Scientist: The target is acetolactate synthase: MPHLEAVHTSTRPDVWASNAAPCPVLFRIQAEADADVVCRVLNLFALQQLMPQRVESIRNGDTVRIEILSHEQSWHRAQVIGEKLRNLVSVFDLQVQPAHAAKTAEFADIAIRHC

The starting binder is: GLSPSEQFIAILEEYVRSPDKSAEAQERVYLAAVRAGLANNPGAPDDQEADERMLDDISRMMNALAEGRPDEAIALGREFVQ

In silico complex, binder last:
Amino acid sequence: MPHLEAVHTSTRPDVWASNAAPCPVLFRIQAEADADVVCRVLNLFALQQLMPQRVESIRNGDTVRIEILSHEQSWHRAQVIGEKLRNLVSVFDLQVQPAHAAKTAEFADIAIRHC
Amino acid sequence: GLSPSEQFIAILEEYVRSPDKSAEAQERVYLAAVRAGLANNPGAPDDQEADERMLDDISRMMNALAEGRPDEAIALGREFVQ
């Protein structure tokens, strides 16, 4: 039995595993204010079967800033979601940050860390 | 400029040669791999199985780095972007 797909014997969580612990994440998105851009952003979360804890959209003329707080994905899954968001048409900026249990975006700014 | 795959390989090889093995350096390698994987297969937004396969491949490479097998990690990285 020398070729058991034996579990590697690390005693600490495998940070890179696809099933890593959930991490609260704040997504900050800047996009052109196309009529459907907010819908396209939210649809990506829906396709990932994620219901964000908070969504905010603020239009400033021809641009929109969208902030999404989502708690139910791992940090590394959040990075994949972020790169998919960055690839959406009309999205021109994206920041993905760990968030402590922030009730507002300003608390998230103060408490940015990896989970 | 460099393609996302070329950027990823450059970042991976520099990480292996560098004494900096901080979590931040590891995350930079990881993010470069994600960007390369999505650029090669921009895919449907809802293809979670492809995402999981990509993440499993990246995880094997990152685990090889963490376990002190840099030559295996580089080989896995090059295979990942072929």
């Amino acid at each position: 039995m020398p070729h058991l797909e034996a579990v590697h014997t690390s005693t600490r969580p495998d940070v890179w595993a696809s099933n890593a612990a959930p991490c609260p994440v704040l997504f900050r998105i800047q996009a052109e204010a196309d009529a459907d851009v907010v819908c396209r952003v939210l649809n990506l979360f829906a396709l990932q079967q994620l219901m964000p804890q908070r969504v905010e959209s603020i239009r400033n003329g021809d641009t929109v800033r969208i902030e999404i707080l989502s708690h139910e994905q791992s940090w590394h899954r959040a990075q994949v979601i972020g790169e998919k968001l960055r690839n959406l048409v009309s999205v021109f900026d994206l920041q993905v940050q760990p968030a402590h249990a922030a009730k507002t975006a300003e608390f998230a700014d103060i408490a940015i860390r990896h989970c | 400029g460099l393609s996302p795959s070329e950027q990823f390989i450059a970042i991976l090889e520099e990480y292996v040669r560098s004494p900096d093995k901080s979590a931040e350096a590891q995350e930079r390698v990881y993010l470069a791999a994600v960007r390369a994987g999505l650029a090669n297969n921009p895919g449907a937004p809802d293809d979670q199985e492809a995402d999981e396969r990509m993440l499993d491949d990246i995880s094997r490479m990152m685990n090889a780095l963490a376990e002190g097998r840099p030559d295996e990690a580089i080989a896995l990285g090059r295979e990942f972007v072929q």

All structures and binding changes here are computed predictions, not observations.

How does the binder's Y30F+D46T variant stack up against the starting template?

Colleague: Ahead in predicted binding, so it becomes the template. In helix 2, F30 still lies against target W16, H76 and Q79, but lacks the hydroxyl that hydrogen-bonded to the H76 backbone. Loop residue 46 still touches target L47, while binder E27 loses its hydrogen bond to target W75. These contacts don't explain the gain.

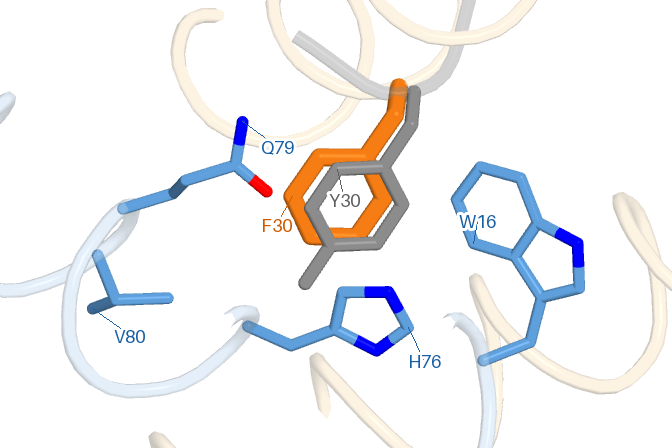
Y30F, with the old side chain gray, the new one orange, and target W16, H76, Q79 and V80 blue. Each close-up shows one of several predicted models, with close polar atoms joined by dashes; the text goes by what most predictions agree on, which may be fewer bonds.

Scientist: Which direction does affinity move with F30R+R35Y?

Colleague: Sharply downward, as modelled, leaving no reliable placement. Losing F30's aromatic packing, binder R35's salt bridge to target E83, or both could be responsible.

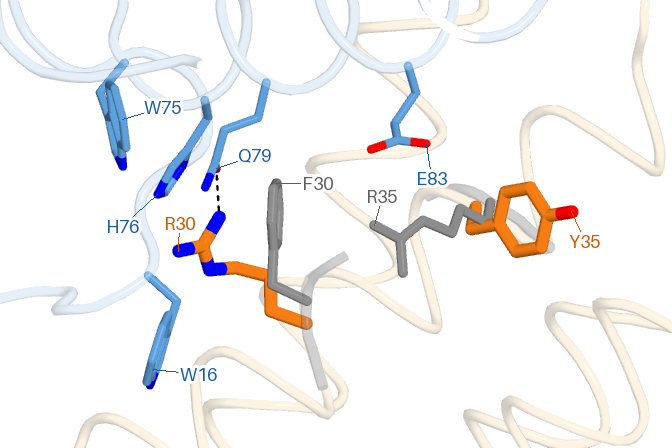
F30R+R35Y with target W16, H76, Q79 and E83.

Scientist: Will the target be bound less tightly after N63L?

Colleague: No, more tightly by prediction, and it carries forward. In helix 3, N63 only grazed target W16, whereas leucine rests on target P13. That nonpolar pairing may outweigh binder Q26 losing contact with target W16.

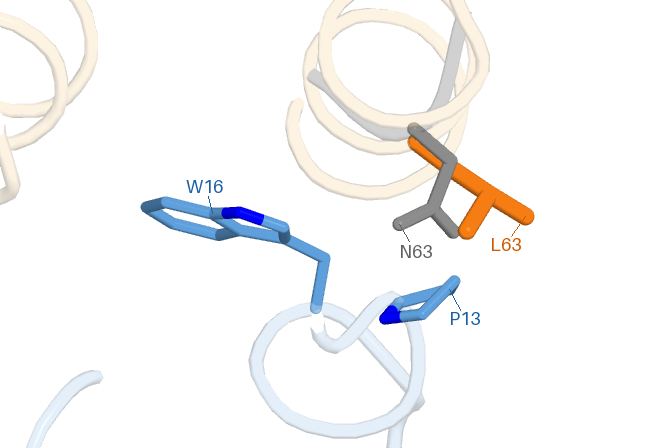
N63L with target P13 and W16.

Scientist: Would Q48R+L63I be a step backward?

Colleague: No, a predicted step forward, and the new template. Binder Q48 in helix 3 hardly reached the target. Arginine lies along target Q48 and Q49 and makes a backbone-to-backbone hydrogen bond with target L47, despite the like charge of target R77 nearby. Residue 63 moves from target P13 to W16. In the binder's loop, P45 takes over contact with target L47, and T46's backbone bonds to target Q48 and K84. Neither substitution can be credited alone.

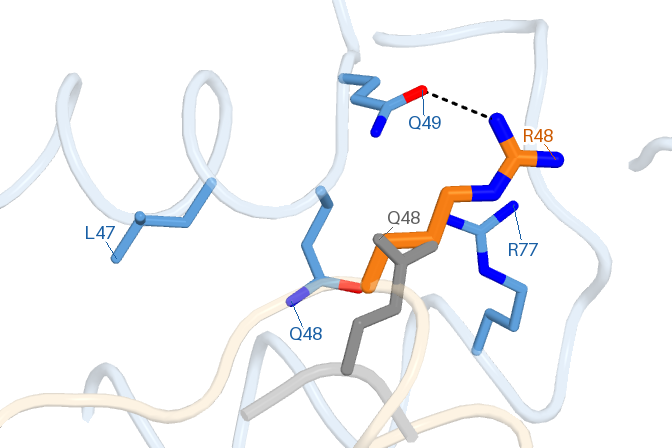
Binder Q48R with target L47, Q48, Q49 and R77.

Scientist: Does L2P+V34E do anything to binding at all?

Colleague: Yes, it greatly weakens predicted binding, and no dependable complex emerges. L2 has no lasting target contact, but V34 in helix 2 sits against target V80 and E83. Glutamate there probably puts charge against a nonpolar side chain and another acid.

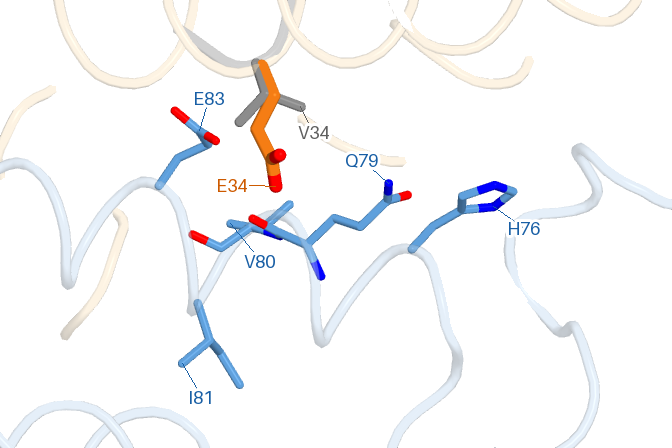
V34E laid onto the template's pose, with target Q79, V80 and E83.

Scientist: Is binding enhanced by E67D?

Colleague: No, the prediction is essentially unaltered, so E67 stays. The shorter acid nearly loses touch with target P13, while binder Q26 picks up target T11. E67's contact seems minor or easily compensated.

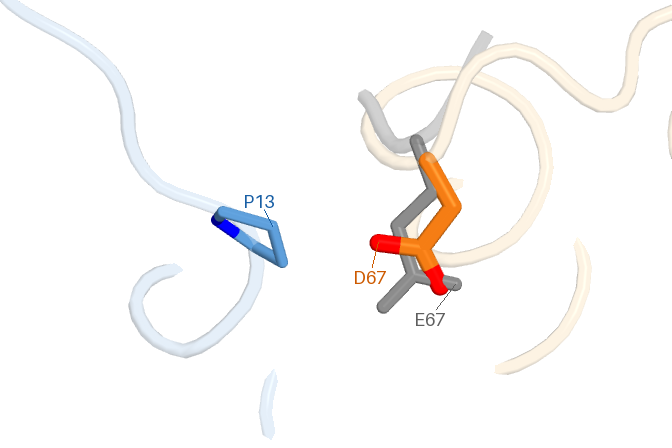
E67D with target P13.

Scientist: How does A23Q+R48D compare with the template?

Colleague: Behind it in computed binding. Residue 23, previously clear of the target, brushes its S10, V15 and W16. D48 gains a salt bridge to target R77 but gives up arginine's contacts with target L47, Q48 and Q49, and binder T46 loses its bond to target Q48. The charge pairing apparently cannot cover the losses.

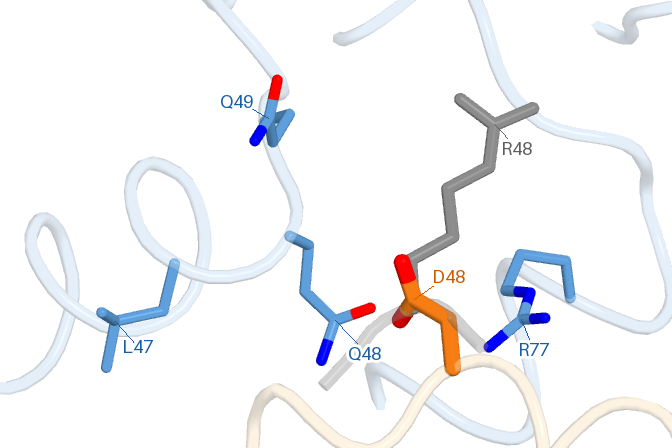
R48D with target L47, Q48, Q49 and R77.

Scientist: Which way does affinity go with P45V+D47L?

Colleague: Steeply downward in the prediction, with the binder's position uncertain. In the template, P45 nestles against target L44 and L47, while D47 scarcely touches the target. Proline's rigid ring may shape this loop, though the pair doesn't isolate it.

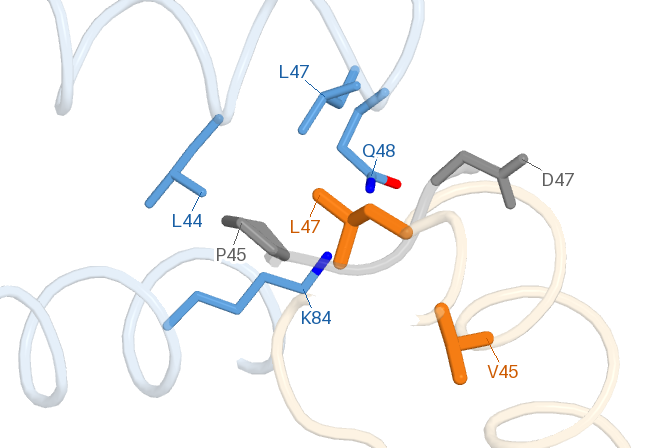
P45V+D47L laid onto the template's pose, with target L44, L47, Q48 and K84.

Scientist: Will the target be held less tightly after L38Y+T46D?

Colleague: Yes, far less tightly, as modelled. In helix 2, tyrosine meets target E83 and K84, as leucine did. D46 touches target L47 but lacks T46's hydrogen bonds to target Q48 and K84, and binder R48's backbone bond goes too. Extra bulk at 38 or the altered loop could be the cause.

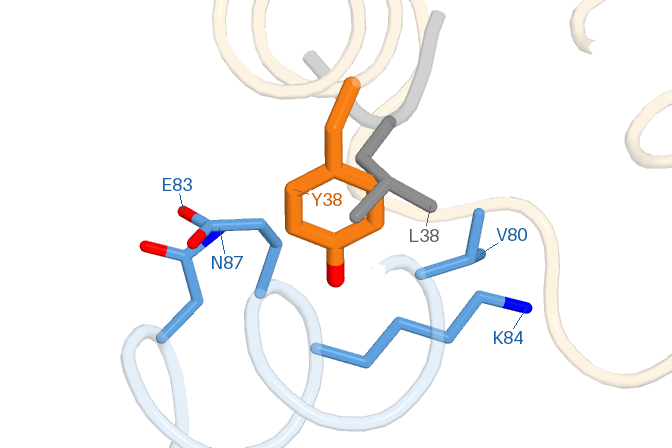
L38Y with target V80, E83, K84 and N87.

Scientist: Would F30H+L38F set the binder back?

Colleague: Yes, predicted binding worsens greatly. Both positions keep their neighbours, and H30 adds hydrogen bonds to target H76 and Q79. However, binder P45 leaves target L44 and L47. Histidine may be too polar, or a ring at 38 may displace the loop.

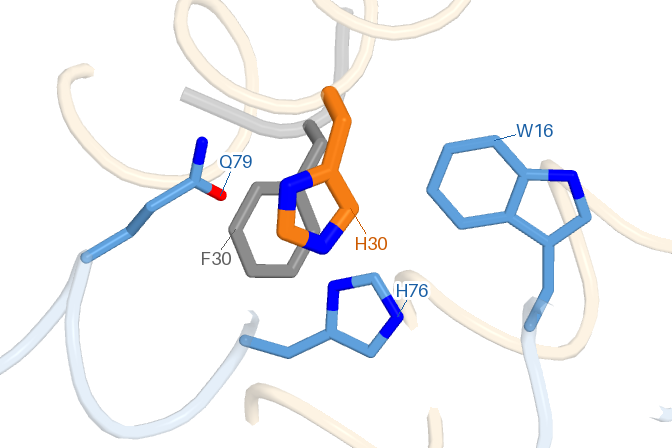
F30H with target W16, H76 and Q79.

Scientist: Does E27R affect binding at all?

Colleague: Yes, it is expected to weaken it severely, and no trustworthy arrangement remains. E27 in helix 2 hydrogen-bonds to target Q79. Arginine is longer, donates rather than accepts hydrogen bonds, and is probably unwelcome beside a target helix bearing several basic residues.

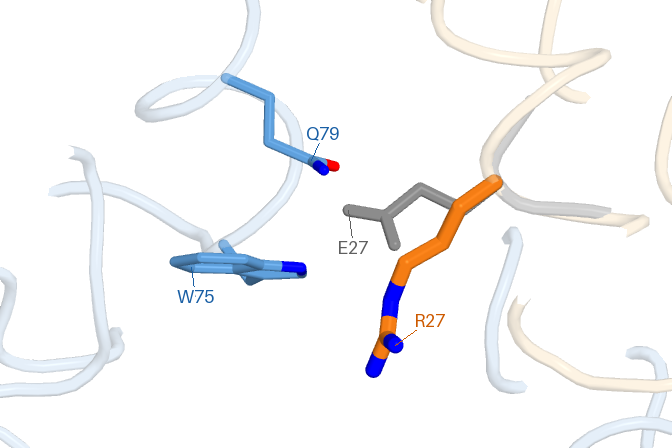
E27R laid onto the template's pose, with target W75 and Q79.

Scientist: Does A23L+D47Y enhance binding?

Colleague: No, computed binding is diminished. L23 skims target V15 and W16, where alanine had no steady contact, and Y47 leans on target L47, which aspartate only brushed. The added contacts don't explain the decline.

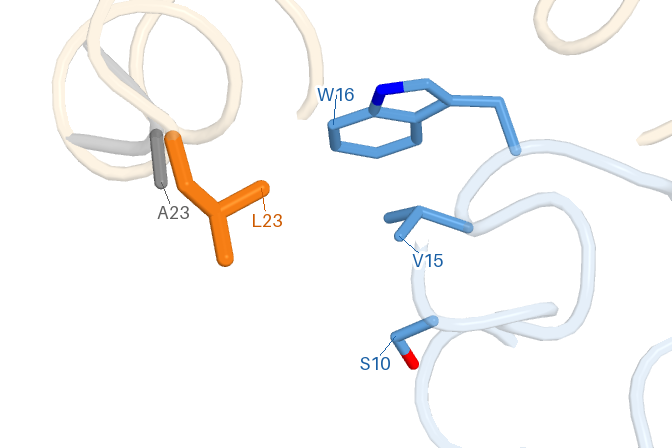
A23L with target S10, V15 and W16.

Scientist: Where does R48L+D51L stand against the template?

Colleague: Far behind in predicted binding, without a credible bound position. D51 in helix 3 offers a salt bridge to target K84 and a hydrogen bond to target Q48, while R48 lies against target glutamines. Leucines presumably suit this polar patch poorly.

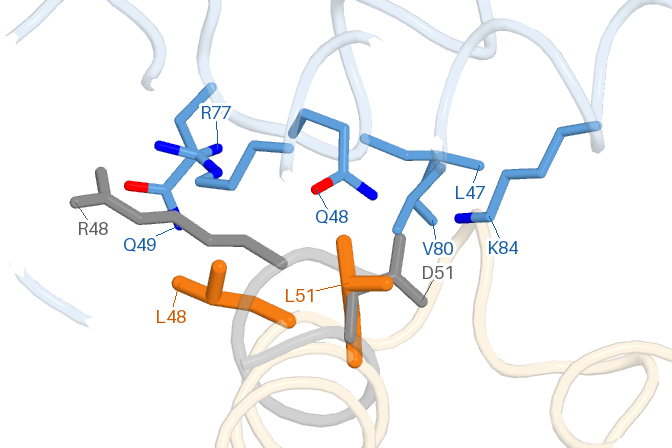
R48L+D51L laid onto the template's pose, with target Q48, Q49, R77 and K84.

Scientist: In which direction does L31F+M62Q move affinity?

Colleague: Far downward, by prediction. Residue 31 still meets target Q79 and E83, and residue 62 target W16, but the binder shifts and its E27 loses the bond to target Q79. The larger ring may crowd the interface, or glutamine may cover tryptophan less well than methionine.

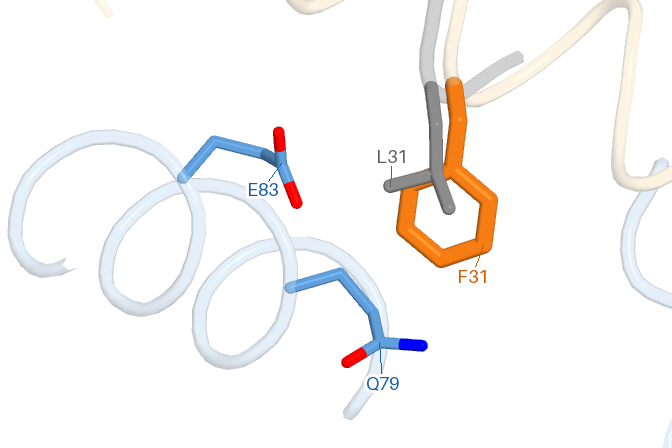
L31F with target Q79 and E83.

Scientist: Will binding be looser after A23S+R35Y?

Colleague: Yes, much looser, as computed. Residue 23 still has no stable contact, and Y35 loses arginine's packing and salt bridge with target E83. That loss is the likelier cause, even though R35 sits near the target's positive R86.

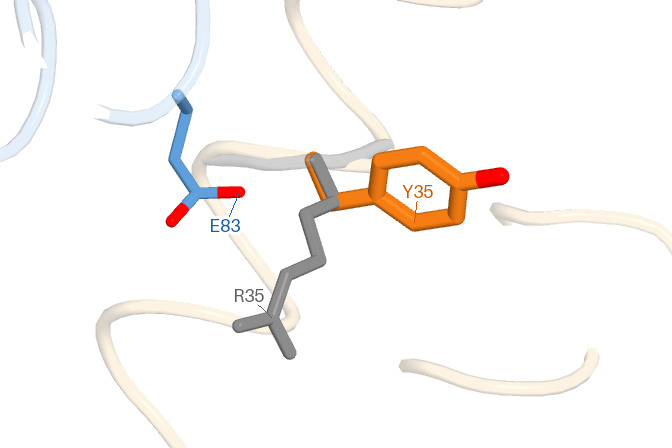
R35Y with target E83.

Scientist: Would V34L+I63L be a step backward?

Colleague: Yes, modelled binding worsens greatly. L34 reaches target Q79 as well as V80 and E83, and residue 63 returns from target W16 to P13. Binder P45 loses its packing, and T46 its bond to target Q48. Since leucine at 63 helped earlier, crowding at 34 is the stronger suspect.

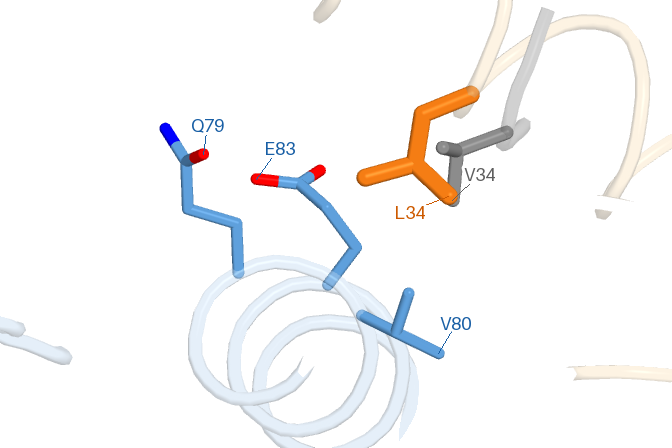
V34L with target Q79, V80 and E83.

Scientist: Which design is best overall?

Colleague: The template from step four, Y30F+D46T+Q48R+N63I relative to the start, with far better predicted binding and a confidently modelled interface.

Its sequence is: GLSPSEQFIAILEEYVRSPDKSAEAQERVFLAAVRAGLANNPGAPTDREADERMLDDISRMMIALAEGRPDEAIALGREFVQ

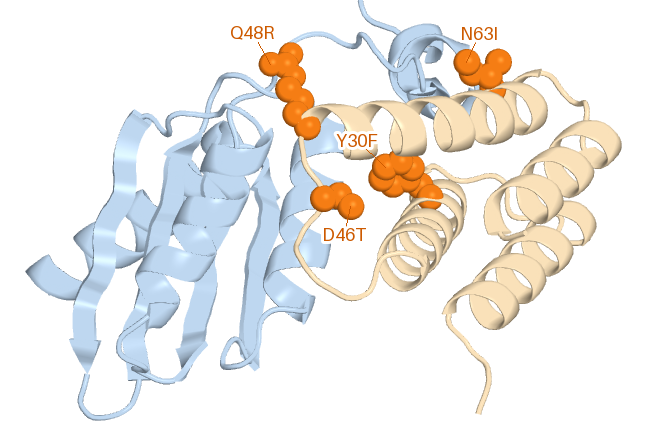
The whole final complex, target pale blue and binder pale orange, with side chains that differ from the start as orange spheres.

Scientist: What does this target want from a binder?

Colleague: On binder helix 2, the predictions favor phenylalanine at 30 against target W16, H76 and Q79, and aliphatic L31, V34 and L38 along the target helix from Q79 to K84. Beside them, binder E27 bonds to target Q79, and binder R35 pairs with target E83.

In the binder's loop, they favor P45 against target L44 and L47, and T46 bonding to target Q48 and K84. On helix 3, they favor arginine at 48 along the target's glutamines, an acid at 51 for target K84, and nonpolar side chains at 62 and 63 by target W16. Binder M54 and L55 cover target V80 but are untested.

They disfavor arginine at 27. Paired substitutions also suggest avoiding rings at 31, 35 and 38, bulk or charge at 34, polar replacements at 30, and leucines at 48 and 51. Extra contacts alone do not ensure better predicted binding, particularly when the loop loses its own.